# Substitutions in a minibinder designed against a GAF domain-containing protein

The target was a GAF domain-containing protein from Actinomycetes.

Target sequence: MDAASTSTVIDSSNAAVGDDAREPTVTYAVIAPSGTLQFRTVDNSVIIEWDTPYQVSLWAAVHQDVDPRHGEVNGVALADGMRAKVADAAGCDPLSYLPNPVAQAVLTTLGHPPRRWAGTIAIVGYENEHGITASLTAEQLDIISKAHRLALAAA

Starting binder sequence: SAEKEAQKQALLEGLVQSVRDKLAELKAILKAAPGEERAEVKREGKAELERFLKRGLREFARKAHVVDQ

Predicted structure:
Amino acid sequence: MDAASTSTVIDSSNAAVGDDAREPTVTYAVIAPSGTLQFRTVDNSVIIEWDTPYQVSLWAAVHQDVDPRHGEVNGVALADGMRAKVADAAGCDPLSYLPNPVAQAVLTTLGHPPRRWAGTIAIVGYENEHGITASLTAEQLDIISKAHRLALAAA
Amino acid sequence: SAEKEAQKQALLEGLVQSVRDKLAELKAILKAAPGEERAEVKREGKAELERFLKRGLREFARKAHVVDQ
Repeated sequence: MDAASTSTVIDSSNAAVGDDAREPTVTYAVIAPSGTLQFRTVDNSVIIEWDTPYQVSLWAAVHQDVDPRHGEVNGVALADGMRAKVADAAGCDPLSYLPNPVAQAVLTTLGHPPRRWAGTIAIVGYENEHGITASLTAEQLDIISKAHRLALAAA
Repeated sequence: SAEKEAQKQALLEGLVQSVRDKLAELKAILKAAPGEERAEVKREGKAELERFLKRGLREFARKAHVVDQ
């Protein structure tokens, strides 16, 4: 979807950075090995800051979804500023991580080179200039939903 | 269940508090640092906070998984 006709060019007031710096909640997507797509919303009202912000509630929820072995969770870039969150160890420990062919197809549609994915995969919004991960936008949710429907149809 | 969600919320609140406590500790160290050393102390503190948070997230996920069992 191309929204290039949007009047974002008129946003010379620069208040947009401050306006989006602290959403009260953040929405992300989860694709389980079963192929089920869910959208989750977590509290974002408390952000712990040192030099950069730490969205503890968001990353706790994402970690719980993604890594049943409690290892590291890594990020990979997708189209439109989205990022996938995946268990670092999923490729080498098949006893702990079920194959996820639906997520594989979705991530390929969303711009990642084809790759075998295992475990639960999360998809989060872009990271703004302050280091804060934003909610998936309505357009991103729609893109994910369409990619998911295509993945299910191809199965 | 509502009981399991309440337990996980308590675990999350504990994690948030432990990160706040760690942050306060690191900020005190930074405040005490000599001016010429402050930038390096800040970088070291940031790295330590990130390691602490990474560990905390892993422990949270482990405990939350046990609650879900």

All structures and outcomes described here were predicted by computation, and none was measured.

## 1. R20K and R58N

The mutant combining R20K in the binder's first helix with R58N in its second had weaker predicted binding than the starting design. K20 touched target I48 as arginine had, while N58 stayed against target G71 and added a hydrogen bond to target H63. Elsewhere, binder K42 lost contact with target D51, and binder L53 with target V56. These losses may have outweighed the new bond, and the starting sequence remained the working design.

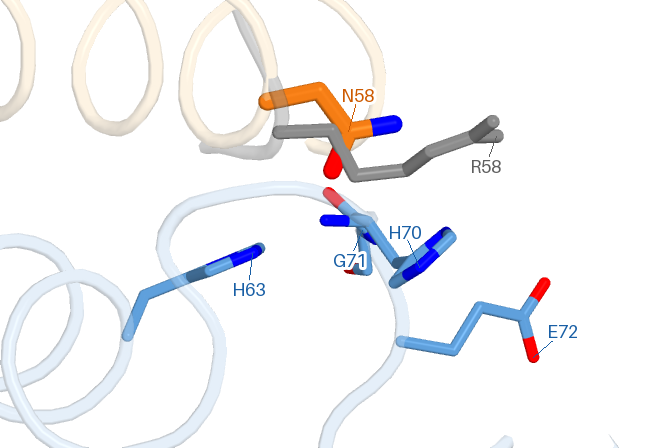
R58N is shown with the old side chain in gray, the new one in orange, and target H63, H70, G71 and E72 in blue. In every panel, a dashed line is a polar contact in that particular model; only those that persist from model to model count as bonds in the text.

## 2. L49F

L49F, in the second helix, strengthened predicted binding and was carried into the working design. Leucine had touched target W50 and Y54, whereas phenylalanine rested against Y54 alone, and binder L23 lost contact with target E49. The gain therefore did not come from reaching more residues. A larger, flat ring may simply have fitted this aromatic part of the target better.

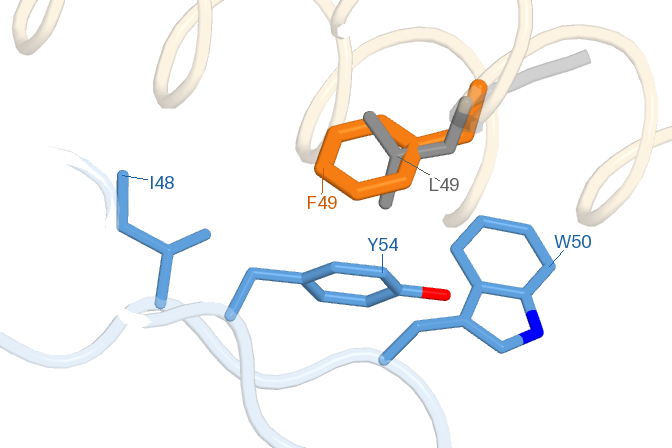
L49F is shown with target I48, W50 and Y54.

## 3. K46G

The predicted effect of K46G was negative, and it was not kept. In the working design, this second-helix lysine formed a salt bridge with target D51, while glycine only grazed target W50. Binder F49 also shifted from target Y54 to I48. Loss of the charge pair was a plausible cause, as was glycine's tendency to destabilize helices.

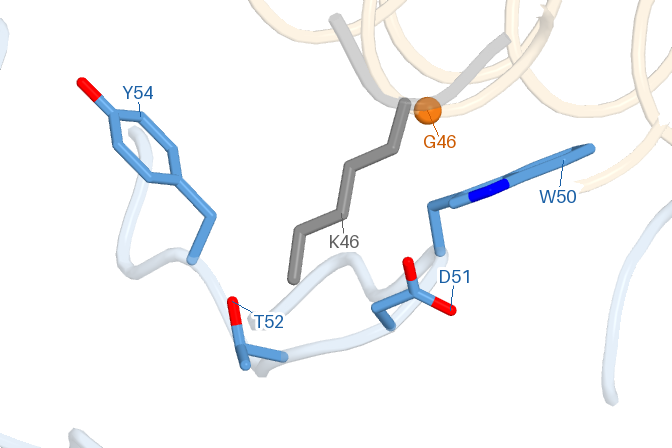
K46G is shown with target W50, D51, T52 and Y54.

## 4. E50Y and L57D

Pairing E50Y with L57D, both in the second helix, made predicted binding much weaker, and the mutant was discarded. Binder E50 had lain against target Y54 and hydrogen-bonded to it, but tyrosine found no stable partner. Binder L57 had covered target W59 and A60. Aspartate instead touched target W59 and H63 and hydrogen-bonded to Y54. Placing a charge on a largely nonpolar surface was probably costly, although the two substitutions could not be separated.

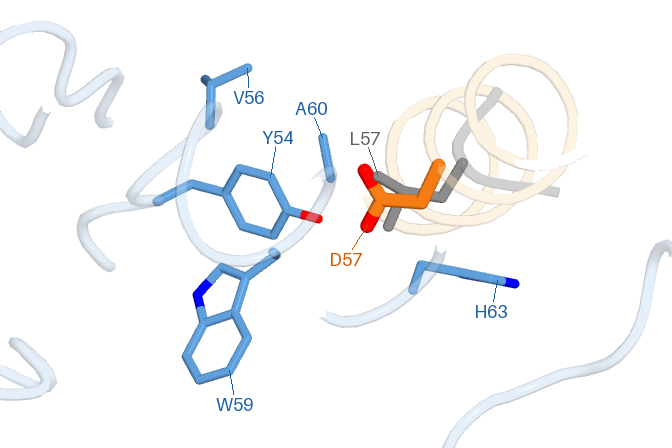
L57D is shown with target Y54, V56, W59, A60 and H63.

## 5. K46R and R62Q

K46R with R62Q had a strongly negative predicted effect, leaving the working design unchanged. R46 preserved the salt bridge to target D51, although it and binder K42 lost their close packing with that residue. Q62, further along the second helix, kept the backbone hydrogen bond to target P68 and added one to the backbone of target R69. These modest changes did not explain so large a decline.

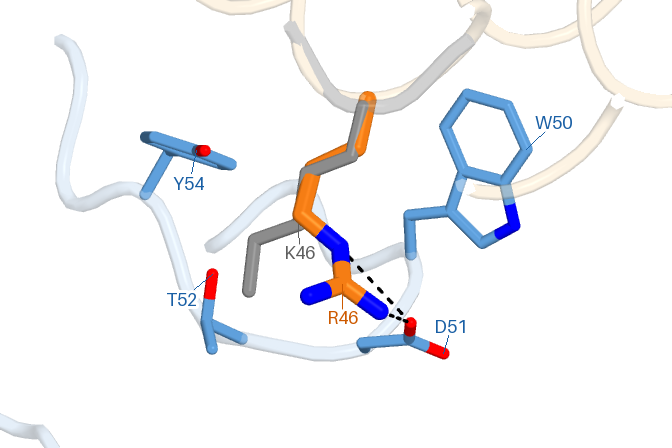
K46R is shown with target W50, D51, T52 and Y54.

## 6. K42E and H65N

Predicted binding was weaker with the second-helix substitutions K42E and H65N, and neither was retained. Binder K42 had lain against target W50 and D51, whereas glutamate only brushed target M1 and W50. N65 touched target P68 as histidine had. Binder F49 and E50 both lost hold of target Y54. Repulsion between E42 and the acidic D51 could have contributed, but the charge reversal was not tested alone.

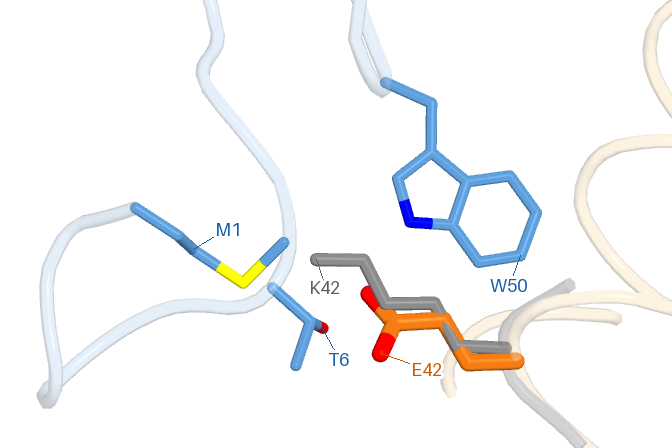
K42E is shown, with the old binder overlaid on the new pose, alongside target M1, T6 and W50.

## 7. L15F

L15F, in the first helix, weakened predicted binding sharply and was dropped. Phenylalanine touched target V56 just as leucine had, but binder F49 and E50 lost their contacts with target Y54, including the hydrogen bond. The ring may have fitted poorly beside V56 and shifted the binder, so that a substitution in one helix disturbed contacts made by the other.

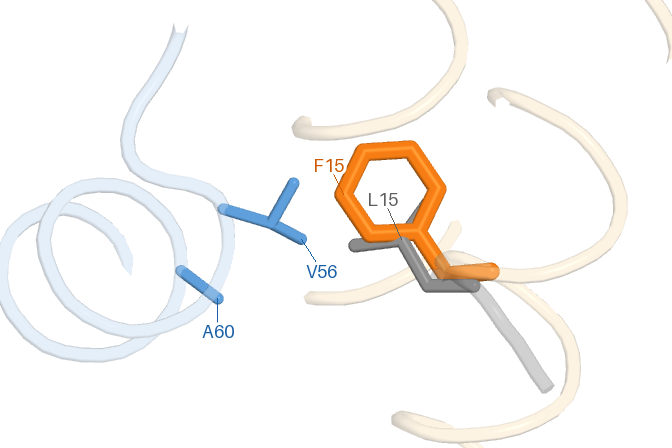
L15F is shown with target V56 and A60.

## 8. E50L and A61I

The mutant carrying E50L and A61I was predicted to bind far more weakly and was set aside. Leucine could not replace glutamate's hydrogen bond to target Y54 and made no lasting contact with the target. In the same helix, I61 kept alanine's contacts with target H63 and P68 and added Q64. However, binder R58 lost target G71, and binder R62 lost its backbone bond to P68. Both the missing bond to Y54 and crowding by the branched isoleucine were possible causes.

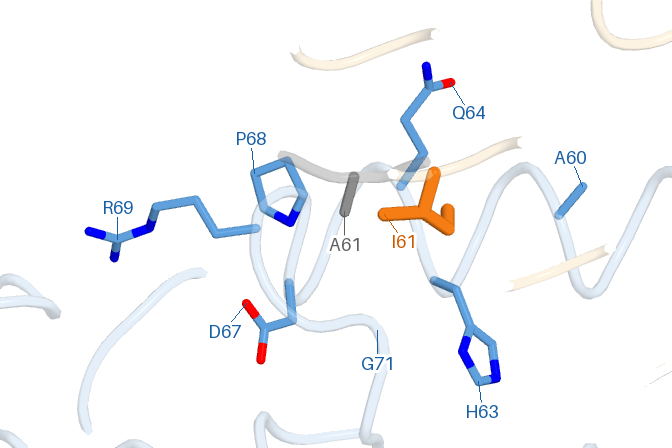
A61I is shown with target A60, H63, Q64, D67, P68, R69 and G71.

## 9. G45T and R62E

G45T and R62E together left predicted binding essentially unchanged, so the working design stood. Threonine, in the second helix, settled against target W50, which glycine had scarcely reached. E62 exchanged the backbone bond to target P68 for a hydrogen bond and side-chain contact with target H70, while binder K42 lost contact with target D51. The gains and losses may have cancelled, or each may have been small.

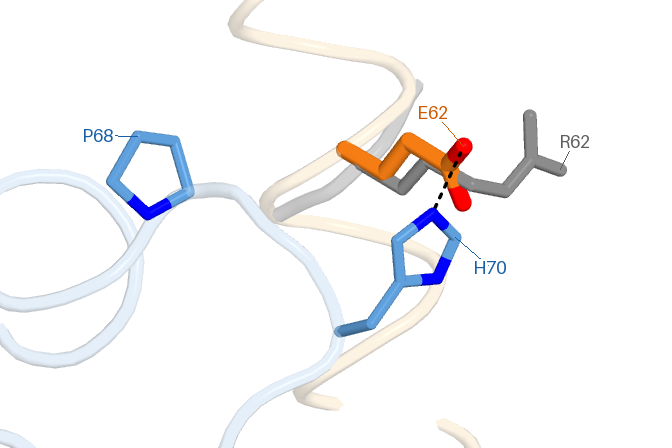
R62E is shown with target P68 and H70.

## 10. L57K

On its own, L57K had a large negative predicted effect and was not adopted. Lysine kept leucine's contacts with target W59 and A60, added H63 and hydrogen-bonded to Y54. Meanwhile, binder E50 lost its own bond to Y54, and binder F49 lost contact with that ring. Taken with the L57D mutant, this suggested that the site disfavored charge of either sign, presumably because a new hydrogen bond did not repay the cost of shielding the charge from water.

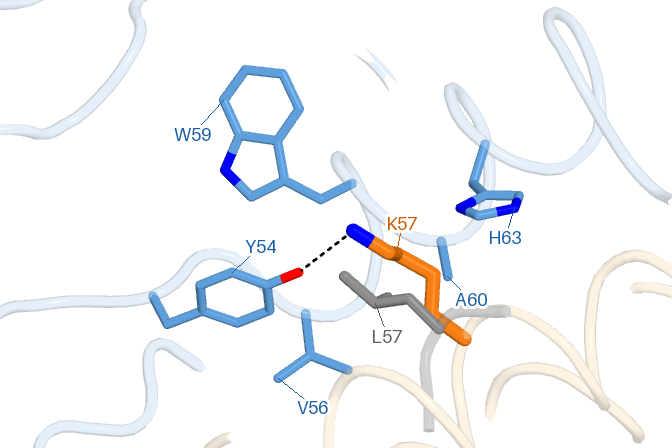
L57K is shown with target Y54, V56, W59, A60 and H63.

## 11. L15H and K27Y

Combining L15H and K27Y in the first helix gave much weaker predicted binding, and both were discarded. H15 gave up leucine's contact with target V56 and hydrogen-bonded to target Y54. Y27 remained against target W50 but lacked lysine's bond to the backbone of target E49. As with L15F, binder F49 lost contact with Y54 and binder E50 lost its bond to it. This was consistent with rings fitting poorly at position 15, though K27Y may have shared responsibility.

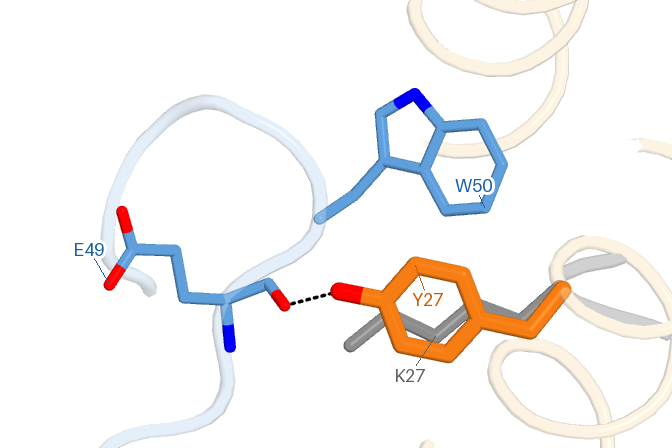
K27Y is shown with target E49 and W50.

## 12. G45A and L53Y

The predicted effect of G45A with L53Y was positive, and this mutant became the working design. Alanine made contact with target W50, which glycine had only skimmed, and Y53 lay against target Y54 as leucine had. Binder K42 lost contact with target D51. Alanine may have steadied the second helix while filling a small gap, and tyrosine may have offered Y54 a broader surface. Neither could be credited individually.

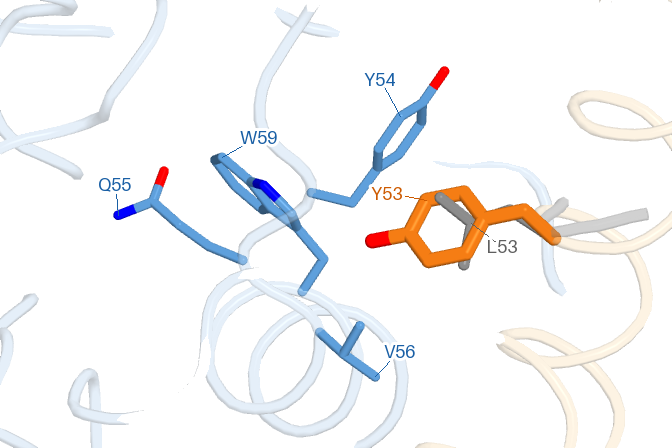
L53Y is shown with target Y54, Q55, V56 and W59.

## 13. V16I

Predicted binding was stronger with V16I, which joined the working design. This first-helix residue touched target V56 both before and after the substitution. Elsewhere, binder K46 gained a hydrogen bond to target Y54, and binder R62 lost its backbone bond to target P68. Isoleucine's additional carbon probably filled the nonpolar space beside V56 more completely.

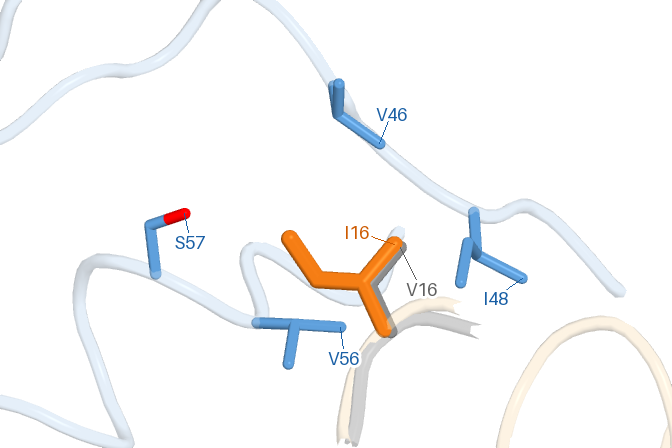
V16I is shown with target V46, I48, V56 and S57.

## 14. F49A

F49A weakened predicted binding, so phenylalanine was retained. In the working design, binder F49 spanned target W50 and Y54, but alanine reached only W50. Binder K46 also lost its hydrogen bonds to Y54 and the W50 backbone, and binder E50 no longer lay against Y54. Phenylalanine had now outperformed both leucine and alanine, suggesting that a large ring here supported the surrounding contacts.

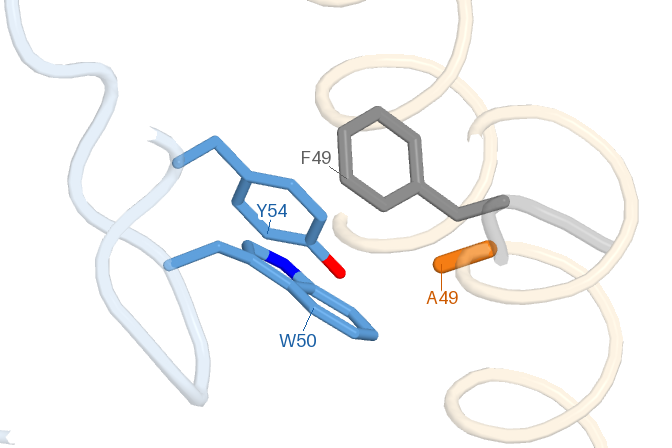
F49A is shown with target W50 and Y54.

## 15. K46R

K46R alone had a roughly neutral predicted effect and was not carried forward. Arginine stayed against target W50 but traded lysine's hydrogen bonds to target Y54 and the W50 backbone for a salt bridge with target D51. Binder Y53 lost contact with target V56. Either long, basic side chain appeared acceptable here. The earlier decline with K46R and R62Q may thus have reflected R62Q, the pairing or the different working design.

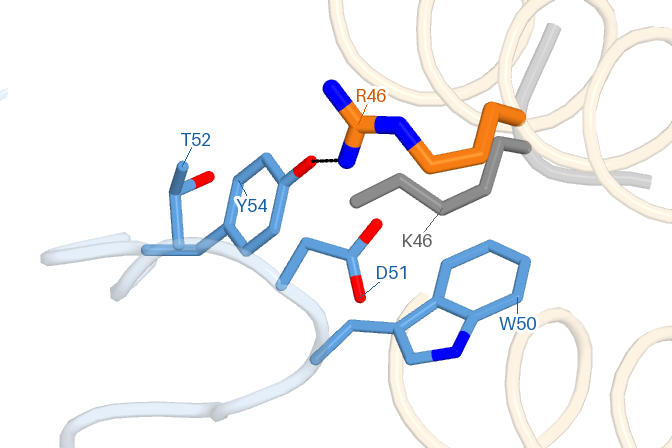
K46R is shown with target W50, D51, T52 and Y54.

## 16. R62A

R62A made no appreciable difference to predicted binding, and the working design kept arginine. Both residues had only marginal contact with target P68. The arginine side chain therefore seemed to contribute little to the interface in this design.

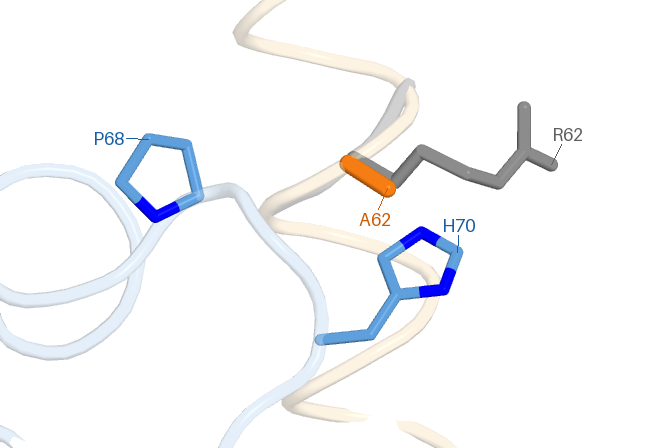
R62A is shown with target P68 and H70.

## 17. K46R and L57M

With K46R and L57M together, predicted binding was weaker, and the mutant was dropped. R46 again exchanged lysine's hydrogen bonds for the salt bridge to target D51. M57 kept leucine's contacts with target W59, A60 and H63 and added V56, which binder Y53 no longer touched. Because K46R alone had been neutral in the same working design, L57M was the likelier cause. Flexible methionine may have fitted less snugly than branched leucine despite its longer reach.

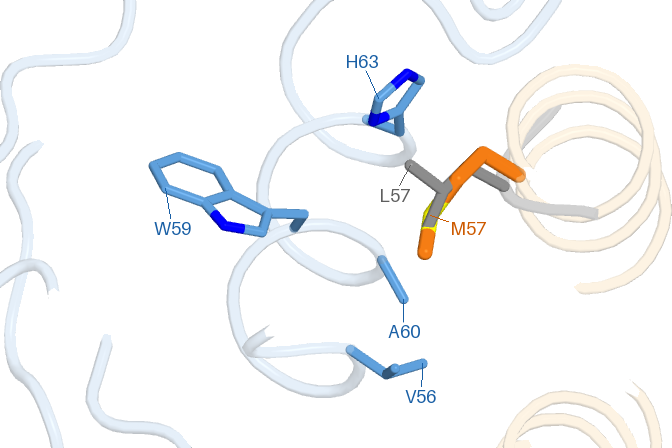
L57M is shown with target V56, W59, A60 and H63.

## 18. Y53F

Predicted binding stayed about the same with Y53F, and the working design was unchanged. Phenylalanine kept tyrosine's contacts with target Y54 and V56 and added W59. Binder I16 gained contact with target V46, while binder K46 lost its hold on target W50. The tyrosine hydroxyl thus appeared dispensable.

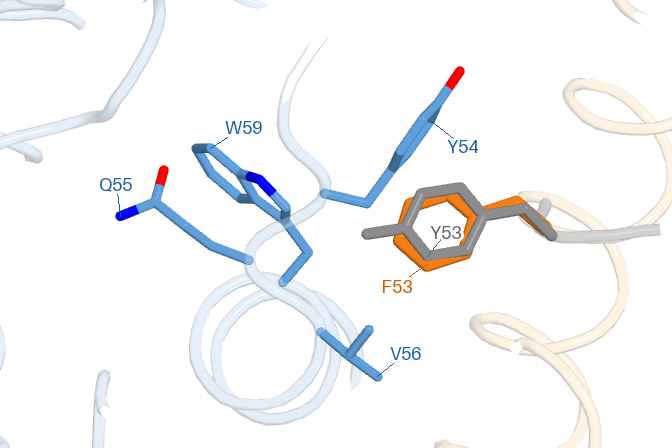
Y53F is shown with target Y54, Q55, V56 and W59.

## Final design and target preferences

The best design was mutant 13, which carried V16I, G45A, L49F and L53Y. Its predicted binding was much stronger than that of the starting design, and its interface was modelled with confidence.

Final binder sequence: SAEKEAQKQALLEGLIQSVRDKLAELKAILKAAPGEERAEVKREAKAEFERFYKRGLREFARKAHVVDQ

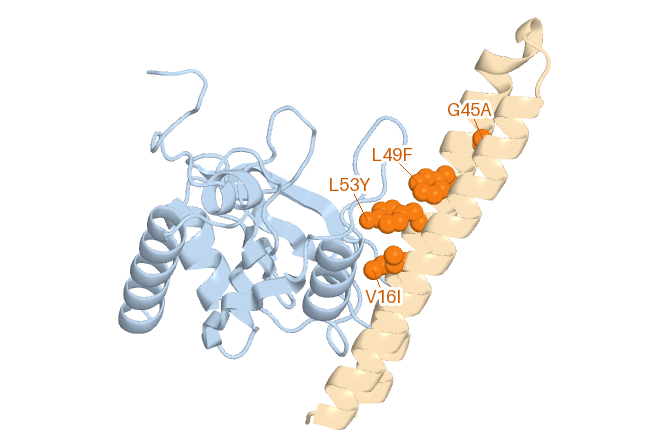
The final complex is shown with the target in pale blue, the binder in pale orange and the side chains that differ from the start as orange spheres.

The predictions favored close nonpolar coverage of target W50, Y54 and V56. In the binder, this meant phenylalanine at 49, leucine at 15 and isoleucine at 16. Alanine at 45 and tyrosine at 53 were favored as a pair, with phenylalanine serving about equally at 53. Leucine was the preferred residue at 57, against target W59, A60 and H63. Binder V19 and L23 covered target I48 and W50, respectively, but were never varied.

Among polar contacts, the predictions favored lysine or arginine at binder position 46, near target W50 and D51. They also supported keeping binder E50 for its hydrogen bond to target Y54 and binder K42 for its salt bridge with D51, although these were changed only in double mutants. Position 62 tolerated alanine.

The predictions disfavored rings at binder position 15, charge and probably methionine at 57, glycine at 46 and alanine at 49. Additional hydrogen bonds did not reliably improve predicted binding, and most of the largest declines coincided with binder F49 and E50 losing their hold on target Y54.